# Mutating a nanobody against a ubiquitin-like domain

Target, a ubiquitin-like domain-containing protein from Neognathae: MQFNVFIKTLFGKTFVIPVSLDTSVRELKAKLNAQDPSLLPEMGRLIYGSKQLEDDQTLRYYRVKPESSLYHLRRCK

Starting nanobody, numbered sequentially along the chain: QVQLVQSGGGLVQAGGSLRLSCAASVRISSISLMGWYRQAPGKQRELVADILVDGTTNYADSGKGRFTISRDNAKNTVYLQMNRLKPEDTAVYYCHALDANNPEINAWGQGTQVTVSS

A model of the two together, with the target as the first chain:
Amino acid sequence: MQFNVFIKTLFGKTFVIPVSLDTSVRELKAKLNAQDPSLLPEMGRLIYGSKQLEDDQTLRYYRVKPESSLYHLRRCK
Amino acid sequence: QVQLVQSGGGLVQAGGSLRLSCAASVRISSISLMGWYRQAPGKQRELVADILVDGTTNYADSGKGRFTISRDNAKNTVYLQMNRLKPEDTAVYYCHALDANNPEINAWGQGTQVTVSS
Repeated sequence: MQFNVFIKTLFGKTFVIPVSLDTSVRELKAKLNAQDPSLLPEMGRLIYGSKQLEDDQTLRYYRVKPESSLYHLRRCK
Repeated sequence: QVQLVQSGGGLVQAGGSLRLSCAASVRISSISLMGWYRQAPGKQRELVADILVDGTTNYADSGKGRFTISRDNAKNTVYLQMNRLKPEDTAVYYCHALDANNPEINAWGQGTQVTVSS
């Protein structure tokens, strides 16, 4: 089943990304990069609730809910 | 609305230490992520360190090994201990609080100047 999540940045951008519970965090970062090429997967972190999401886990693992928000944070140089 | 009140900045000679403090108007044990960013003149605001509610820390390479982020839930305060300071660390430092859901929080402190003289 496909649903949307909202990926928010600290600077006010929001991306709407279709996913499923079987979508990996790596795949989610790739979808985000496809919408904004400046958001390189290796340069970002995703926060859901109190957790920083690991690339090899699925959204099911973190129990991500439809229409919920995740924050994208960039790594500092 | 969450308010973040910062203290602890100032002028210090290279090699010295400072500890920055950030007190929150709500319990920090209910905030997913607290952190510190800095901004030097003419540059973008950059991450220095952050700490998740579970204690997991993340450090930018520029301060790794010299800076330590910590939280004290009893005092409702997050700290950044900065050791072996360099002139390159000169910037305005901002405390940040983030929670993605219930309620959504994306709040910044007022900023504190850190100046490291050679």

Every structure and binding effect described here was predicted by computer, not measured.

## 1. S32->G, D50->N, N106->R

The starting nanobody was the first template. Its S32 (CDR1) hydrogen-bonded to the backbone of target G49 and lay against target S50. Its D50 (CDR2) formed a salt bridge with target R45, and N106 (CDR3) hydrogen-bonded to the backbone of target L10.

This mutant ranked far worse, with no reliable pose. Neutralizing the partner of R45 may have hurt, but the mutations could not be judged separately.

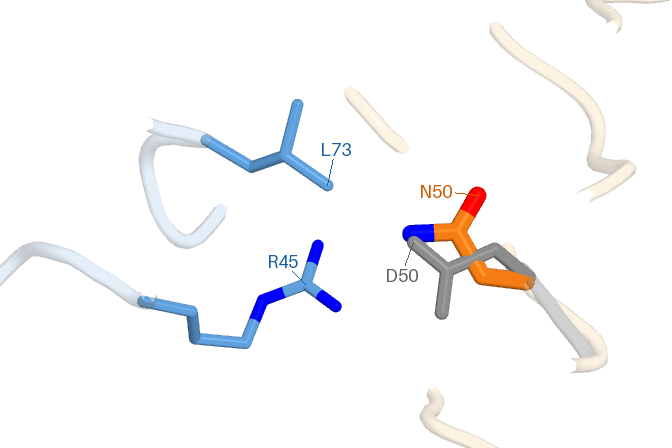
D50->N laid onto the template's pose near target R45 and L73, with the old side chain gray, the new one orange and target residues blue. These views use one predicted model apiece and draw its polar contacts as dashes; the text counts only contacts that most of the models share.

## 2. L52->Q, L98->N, A100->D

Binder L52 (CDR2) rested on target Q52. In CDR3, L98 contacted target L10, Y71 and L73, and A100 touched target Y71.

A much weaker binder was expected, and its placement was uncertain. Three nonpolar contacts had turned polar or charged, probably making them costlier to bury.

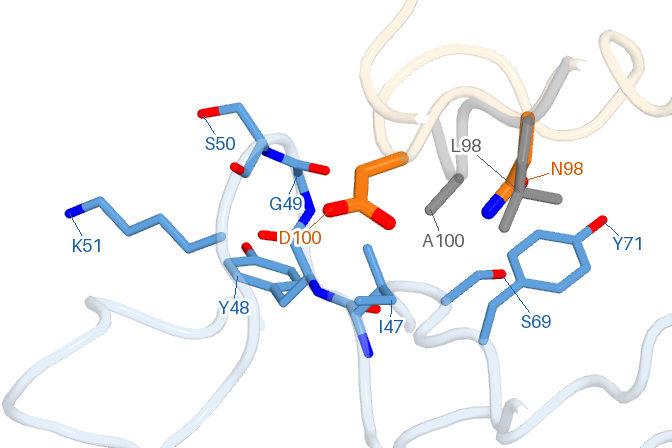
A100->D and L98->N laid onto the template's pose near target I47, G49, S69 and Y71.

## 3. L98->F, E104->L

Binder L98 sat on the hydrophobic patch around target L73. E104 (CDR3) lay against target K8 and Y71, forming a salt bridge with the first and a hydrogen bond with the second.

The pair ranked far below the template and gave no dependable complex. Leucine could make neither polar bond, and phenylalanine may have been too bulky for the patch.

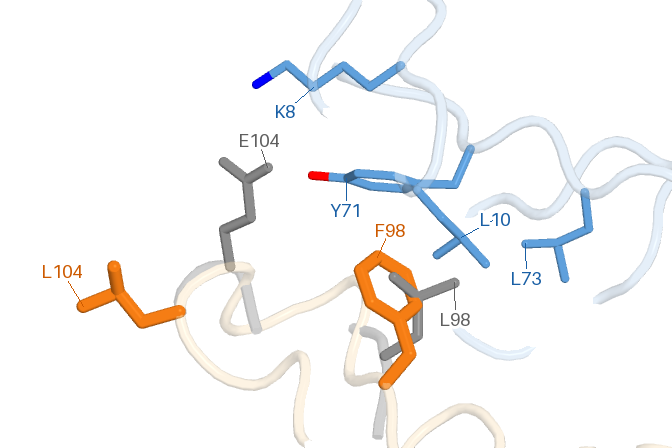
L98->F and E104->L with target K8, L10, Y71 and L73.

## 4. S32->H, L98->V, N106->K

Binder S32 and N106 bonded to the target backbone at G49 and L10 respectively, while L98 covered the hydrophobic patch.

The mutant was expected to be a far weaker binder, and no pose was convincing. Valine may have been too short for the patch, or the larger histidine and lysine may have fitted poorly against the backbone.

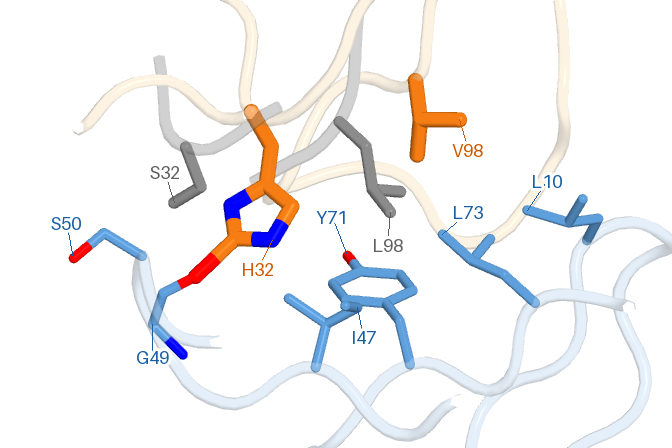
S32->H and L98->V with target L10, G49, S50, Y71 and L73.

## 5. D50->T, V53->I, L98->F

Binder D50 paired with target R45, V53 (CDR2) only grazed target S50, and L98 met target L10, Y71 and L73.

This combination ranked much worse and could not be placed with confidence. The missing charge and the bulkier ring were likelier causes than the modest change at peripheral position 53.

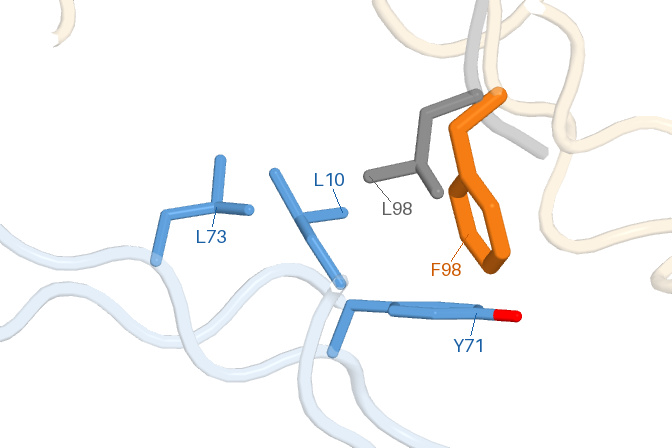
L98->F laid onto the template's pose beside target L10, Y71 and L73.

## 6. S32->Q, L98->F

Binder S32 touched the target's G49–S50 loop, and L98 touched the hydrophobic patch.

The ranking fell sharply, with no trustworthy pose. Both side chains had grown, so crowding was plausible. Phenylalanine at 98 had now fared badly with different companions, though never alone.

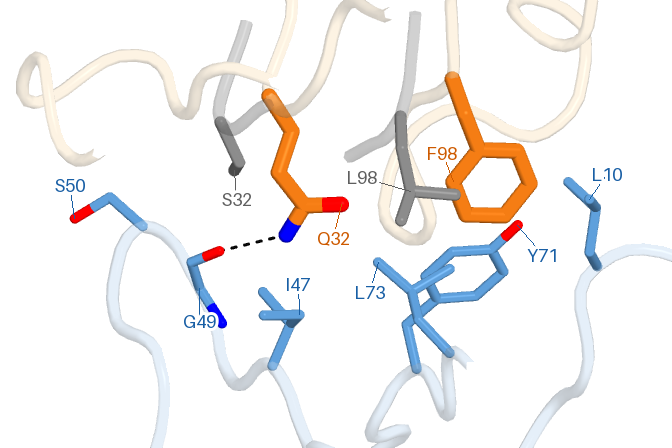
S32->Q and L98->F with target L10, G49, S50, Y71 and L73.

## 7. D50->L, N106->L

Binder D50 supplied the salt bridge to target R45, and N106 the hydrogen bond to the backbone of target L10.

The double leucine was expected to be a much weaker binder, and its pose was unresolved. Hydrocarbon side chains probably left both polar target groups without partners.

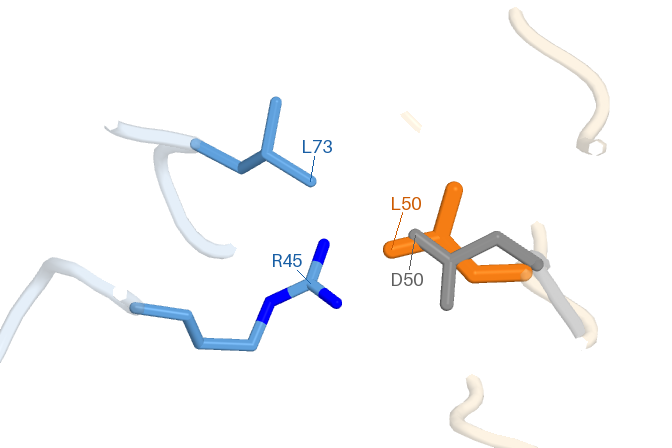
D50->L laid onto the template's pose near target R45 and L73.

## 8. D50->S, Y59->P

Binder D50 paired with target R45, whereas Y59 (CDR2) had no persistent target contact.

This mutant ranked far worse and lacked a reliable pose. Serine removed the negative charge, but proline could also have distorted the nanobody's own backbone.

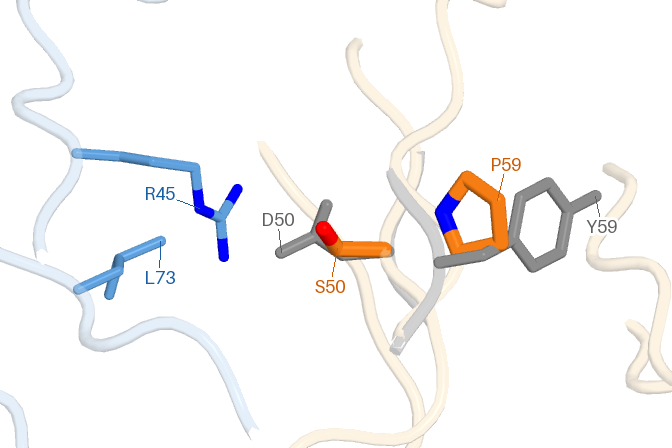
D50->S and Y59->P laid onto the template's pose, with target R45 and L73.

## 9. S32->E, L98->N

Binder S32 bonded to the backbone of target G49, and L98 lay on target L10, Y71 and L73.

A weaker binder was expected, again without a dependable pose. Glutamate cannot ordinarily donate a hydrogen bond as serine does, and asparagine probably suited the hydrophobic patch poorly.

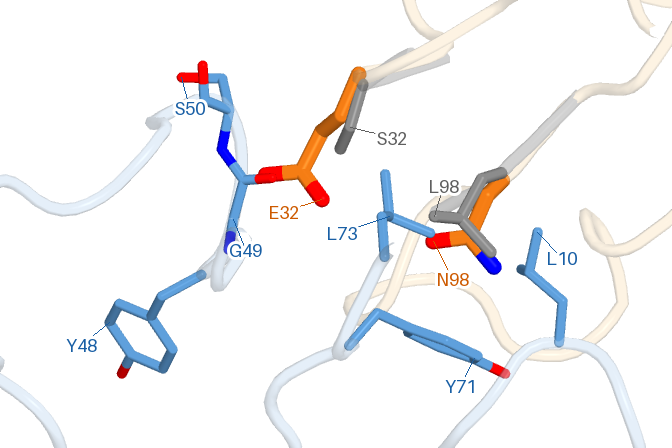
L98->N and S32->E laid onto the template's pose near target L10, G49, S50, Y71 and L73.

## 10. V53->S, A100->S

Binder V53 brushed target S50, and A100 rested on target Y71.

The mutant ranked better and became the template. S100 hydrogen-bonded to the backbone of target G49, while S53 only skimmed target G49 and S50. Binder L52 gained contacts with target I47 and K51, and P103 with target K8. Meanwhile, binder Y37 and L98 left target L10, and E104 lost its salt bridge.

A small hydroxyl reaching the target backbone was the likeliest benefit, although neither serine was tried alone.

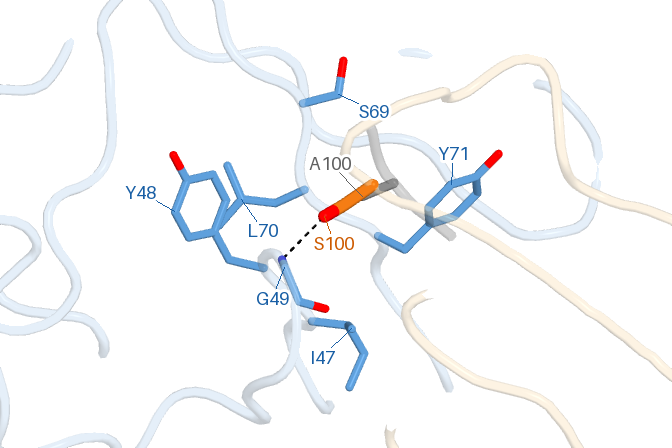
A100->S with target I47, Y48, G49, S69, L70 and Y71.

## 11. L98->D, N106->M

In the new template, binder L98 contacted target Y71 and L73, and N106 still bonded to the backbone of target L10.

These mutations ranked far worse, leaving no credible pose. Placing a charge on a hydrophobic patch and removing a hydrogen-bonding amide could each have been responsible.

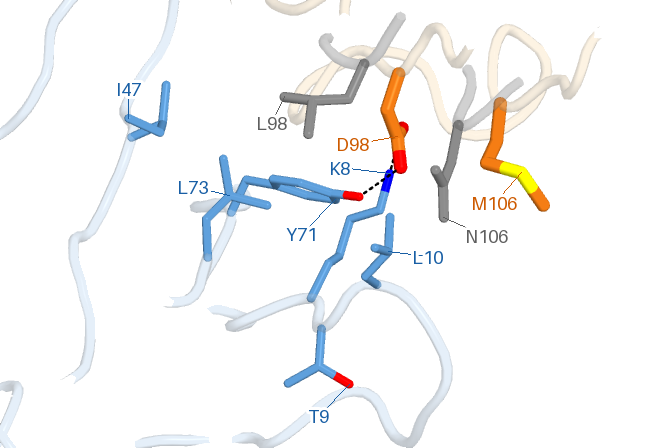
L98->D and N106->M with target K8, T9, L10, I47, Y71 and L73.

## 12. L52->I, D54->P, D99->Y

Binder L52 touched target I47, K51 and Q52. D54 (CDR2) lay on target S50 and formed a salt bridge with target K51, while D99 (CDR3) hardly reached target Y71.

The result was expected to be a far stronger binder and took over as the template. Y99 settled against target G49 and S50, I52 kept only target Q52, and P54 made no lasting contact. The backbone of binder I31 bonded to target S50, L33 met target I47, and Y37 returned to target L10. Binder S32 lost its hydrogen bond, and P103 left target K8 and S69.

The K51 salt bridge was apparently dispensable. An aromatic ring covering the glycine-containing loop may have helped, though the credit belonged to the three mutations together.

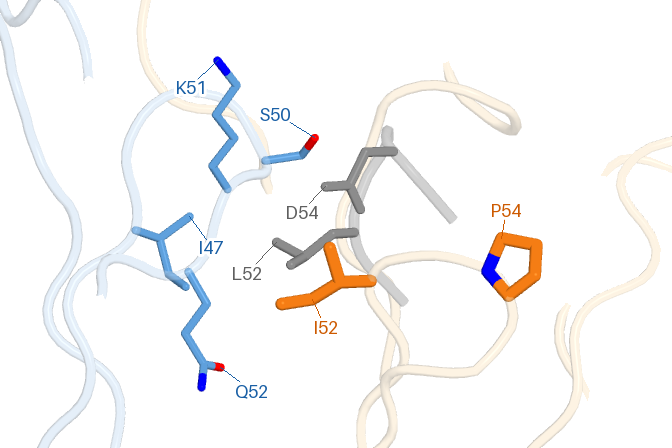
L52->I and D54->P with target I47, S50, K51 and Q52.

## 13. S32->A, D50->E

Binder S32 now only grazed target S50, and D50 still paired with target R45.

This mutant ranked better, so both mutations were carried into the template. A32 made the same light contact, and E50 kept the salt bridge. Glutamate's extra reach may have improved the geometry, or alanine may have suited a site that no longer used its hydroxyl. The contacts themselves did not explain the gain.

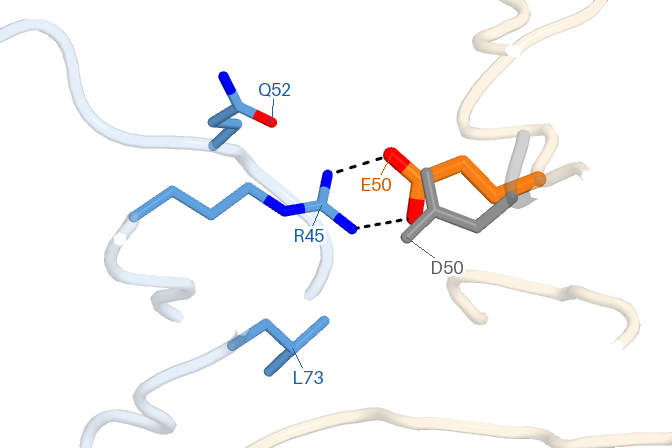
D50->E with target R45, Q52 and L73.

## 14. Y99->W, E104->V

Binder Y99 covered target G49 and S50. E104 had regained its salt bridge to target K8, and it both touched and hydrogen-bonded to target Y71.

A far weaker binder was expected. W99 kept the loop contacts, but V104 merely rested on Y71, and binder L98 lost the contact it had recovered with target L10. Losing the glutamate's polar bonds was the likelier cause, consistent with mutant 3, although tryptophan could have contributed.

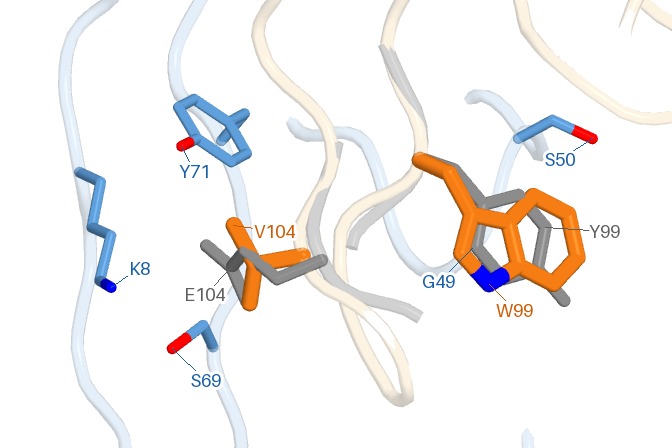
E104->V and Y99->W with target K8, G49, S50, S69 and Y71.

## 15. L33->V, Y99->V

Binder L33 (CDR1) contacted target I47, and Y99 lay across target G49 and S50.

The two valines ranked much worse than the template. V33 reached target I47 and L73, but V99 only brushed target G49 and Y71. Binder A32 gained contact with target S50, and S100 with target Y48 and L70. Binder I31 lost its backbone bond, and N101 no longer lay against target S68 and S69.

The smaller side chains seemed to shift the loops, and the new contacts apparently did not compensate.

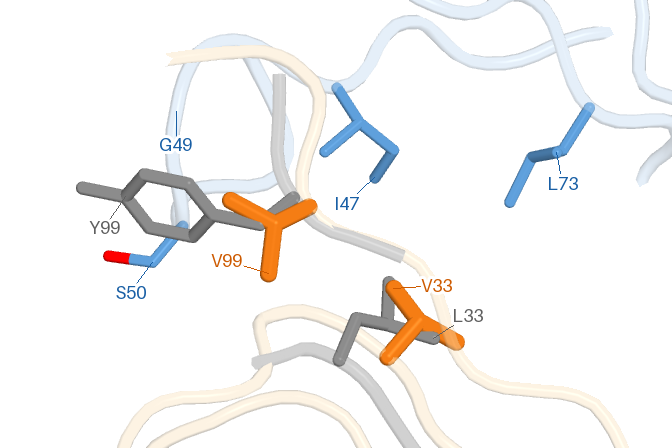
L33->V and Y99->V with target I47, G49, S50 and L73.

## 16. L33->V, N106->D

Binder L33 rested on target I47. N106 bonded to the backbone of target L10 and touched target Y71.

This mutant was expected to be a much weaker binder. V33 stayed on I47 and D106 on Y71, but the bond to L10 disappeared, probably because aspartate lacks asparagine's donor group. Binder L98 and W108 also left L10.

As in mutant 15, A32 gained contact with target S50 while I31 lost its bond, which suggested that the shared L33->V disturbed CDR1.

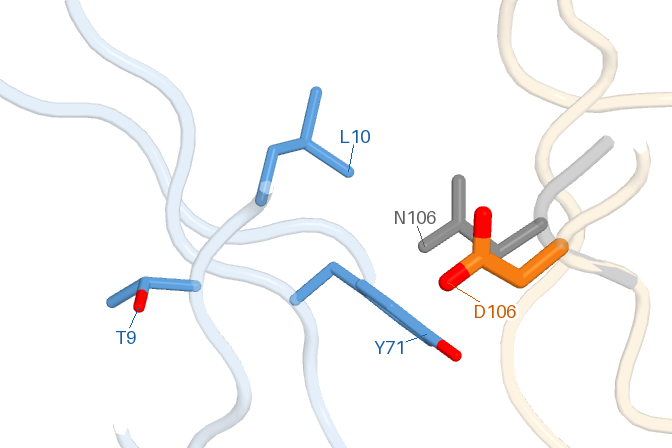
N106->D with target T9, L10 and Y71.

## 17. Y59->H, L98->M, Y99->L

Binder Y59 just reached target C76. L98 contacted target L10, I47, Y71 and L73, and Y99 covered target G49 and S50.

The mutant ranked far worse, and no pose was reliable. Both CDR3 replacements were hydrophobic, so shape may have mattered as well, although an effect of H59 could not be excluded.

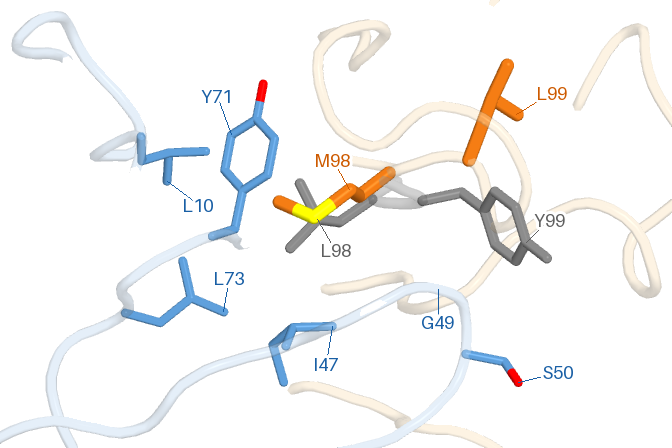
L98->M and Y99->L with target L10, I47, G49, S50, Y71 and L73.

## The best design and what the target favored

Mutant 13 was the best overall, ranking far better than the start with a confidently predicted interface. It carried S32->A, D50->E, L52->I, V53->S, D54->P, D99->Y and A100->S.

Final sequence: QVQLVQSGGGLVQAGGSLRLSCAASVRISSIALMGWYRQAPGKQRELVAEIISPGTTNYADSGKGRFTISRDNAKNTVYLQMNRLKPEDTAVYYCHALYSNNPEINAWGQGTQVTVSS

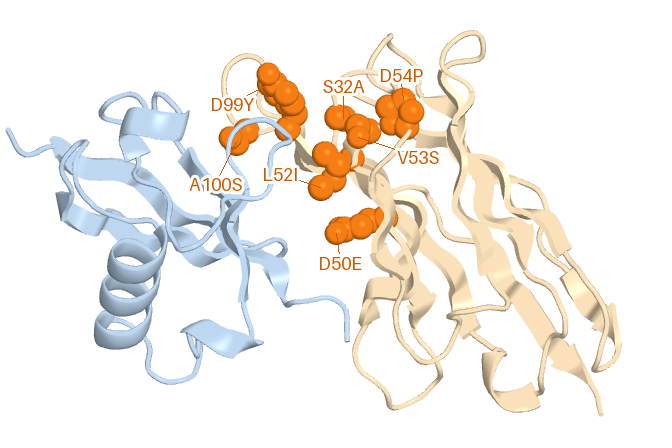
The whole final complex, with the target pale blue, the binder pale orange and side chains that differ from the start as orange spheres.

The predictions favored hydrophobic cover for target L10 and the strand residues I47, Y71 and L73. Binder L98 touched all of them, with L33 also on I47, and Y37, H96 and W108 around L10. Every mutant that replaced L98 or shortened L33 ranked worse.

Around that patch, they favored matched polar partners: an acid at binder position 50 for target R45, E104 for target K8 and Y71, and N106 for the backbone of target L10. The target's G49–S50 loop was best served by binder Y99, a small hydroxyl at 100 and the backbone of I31, while S100 and N101 also bonded to the backbone of target S69. At the edge, binder L47 and N58 met target C76, and D61 met target K77.

Because mutations always came in groups, these preferences remained inferences. The predictions argued against neutralizing binder positions 50 or 104, removing the amide at 106, enlarging position 32, putting an acid at 100, or assuming that another hydrophobic residue could stand in for L98 or Y99.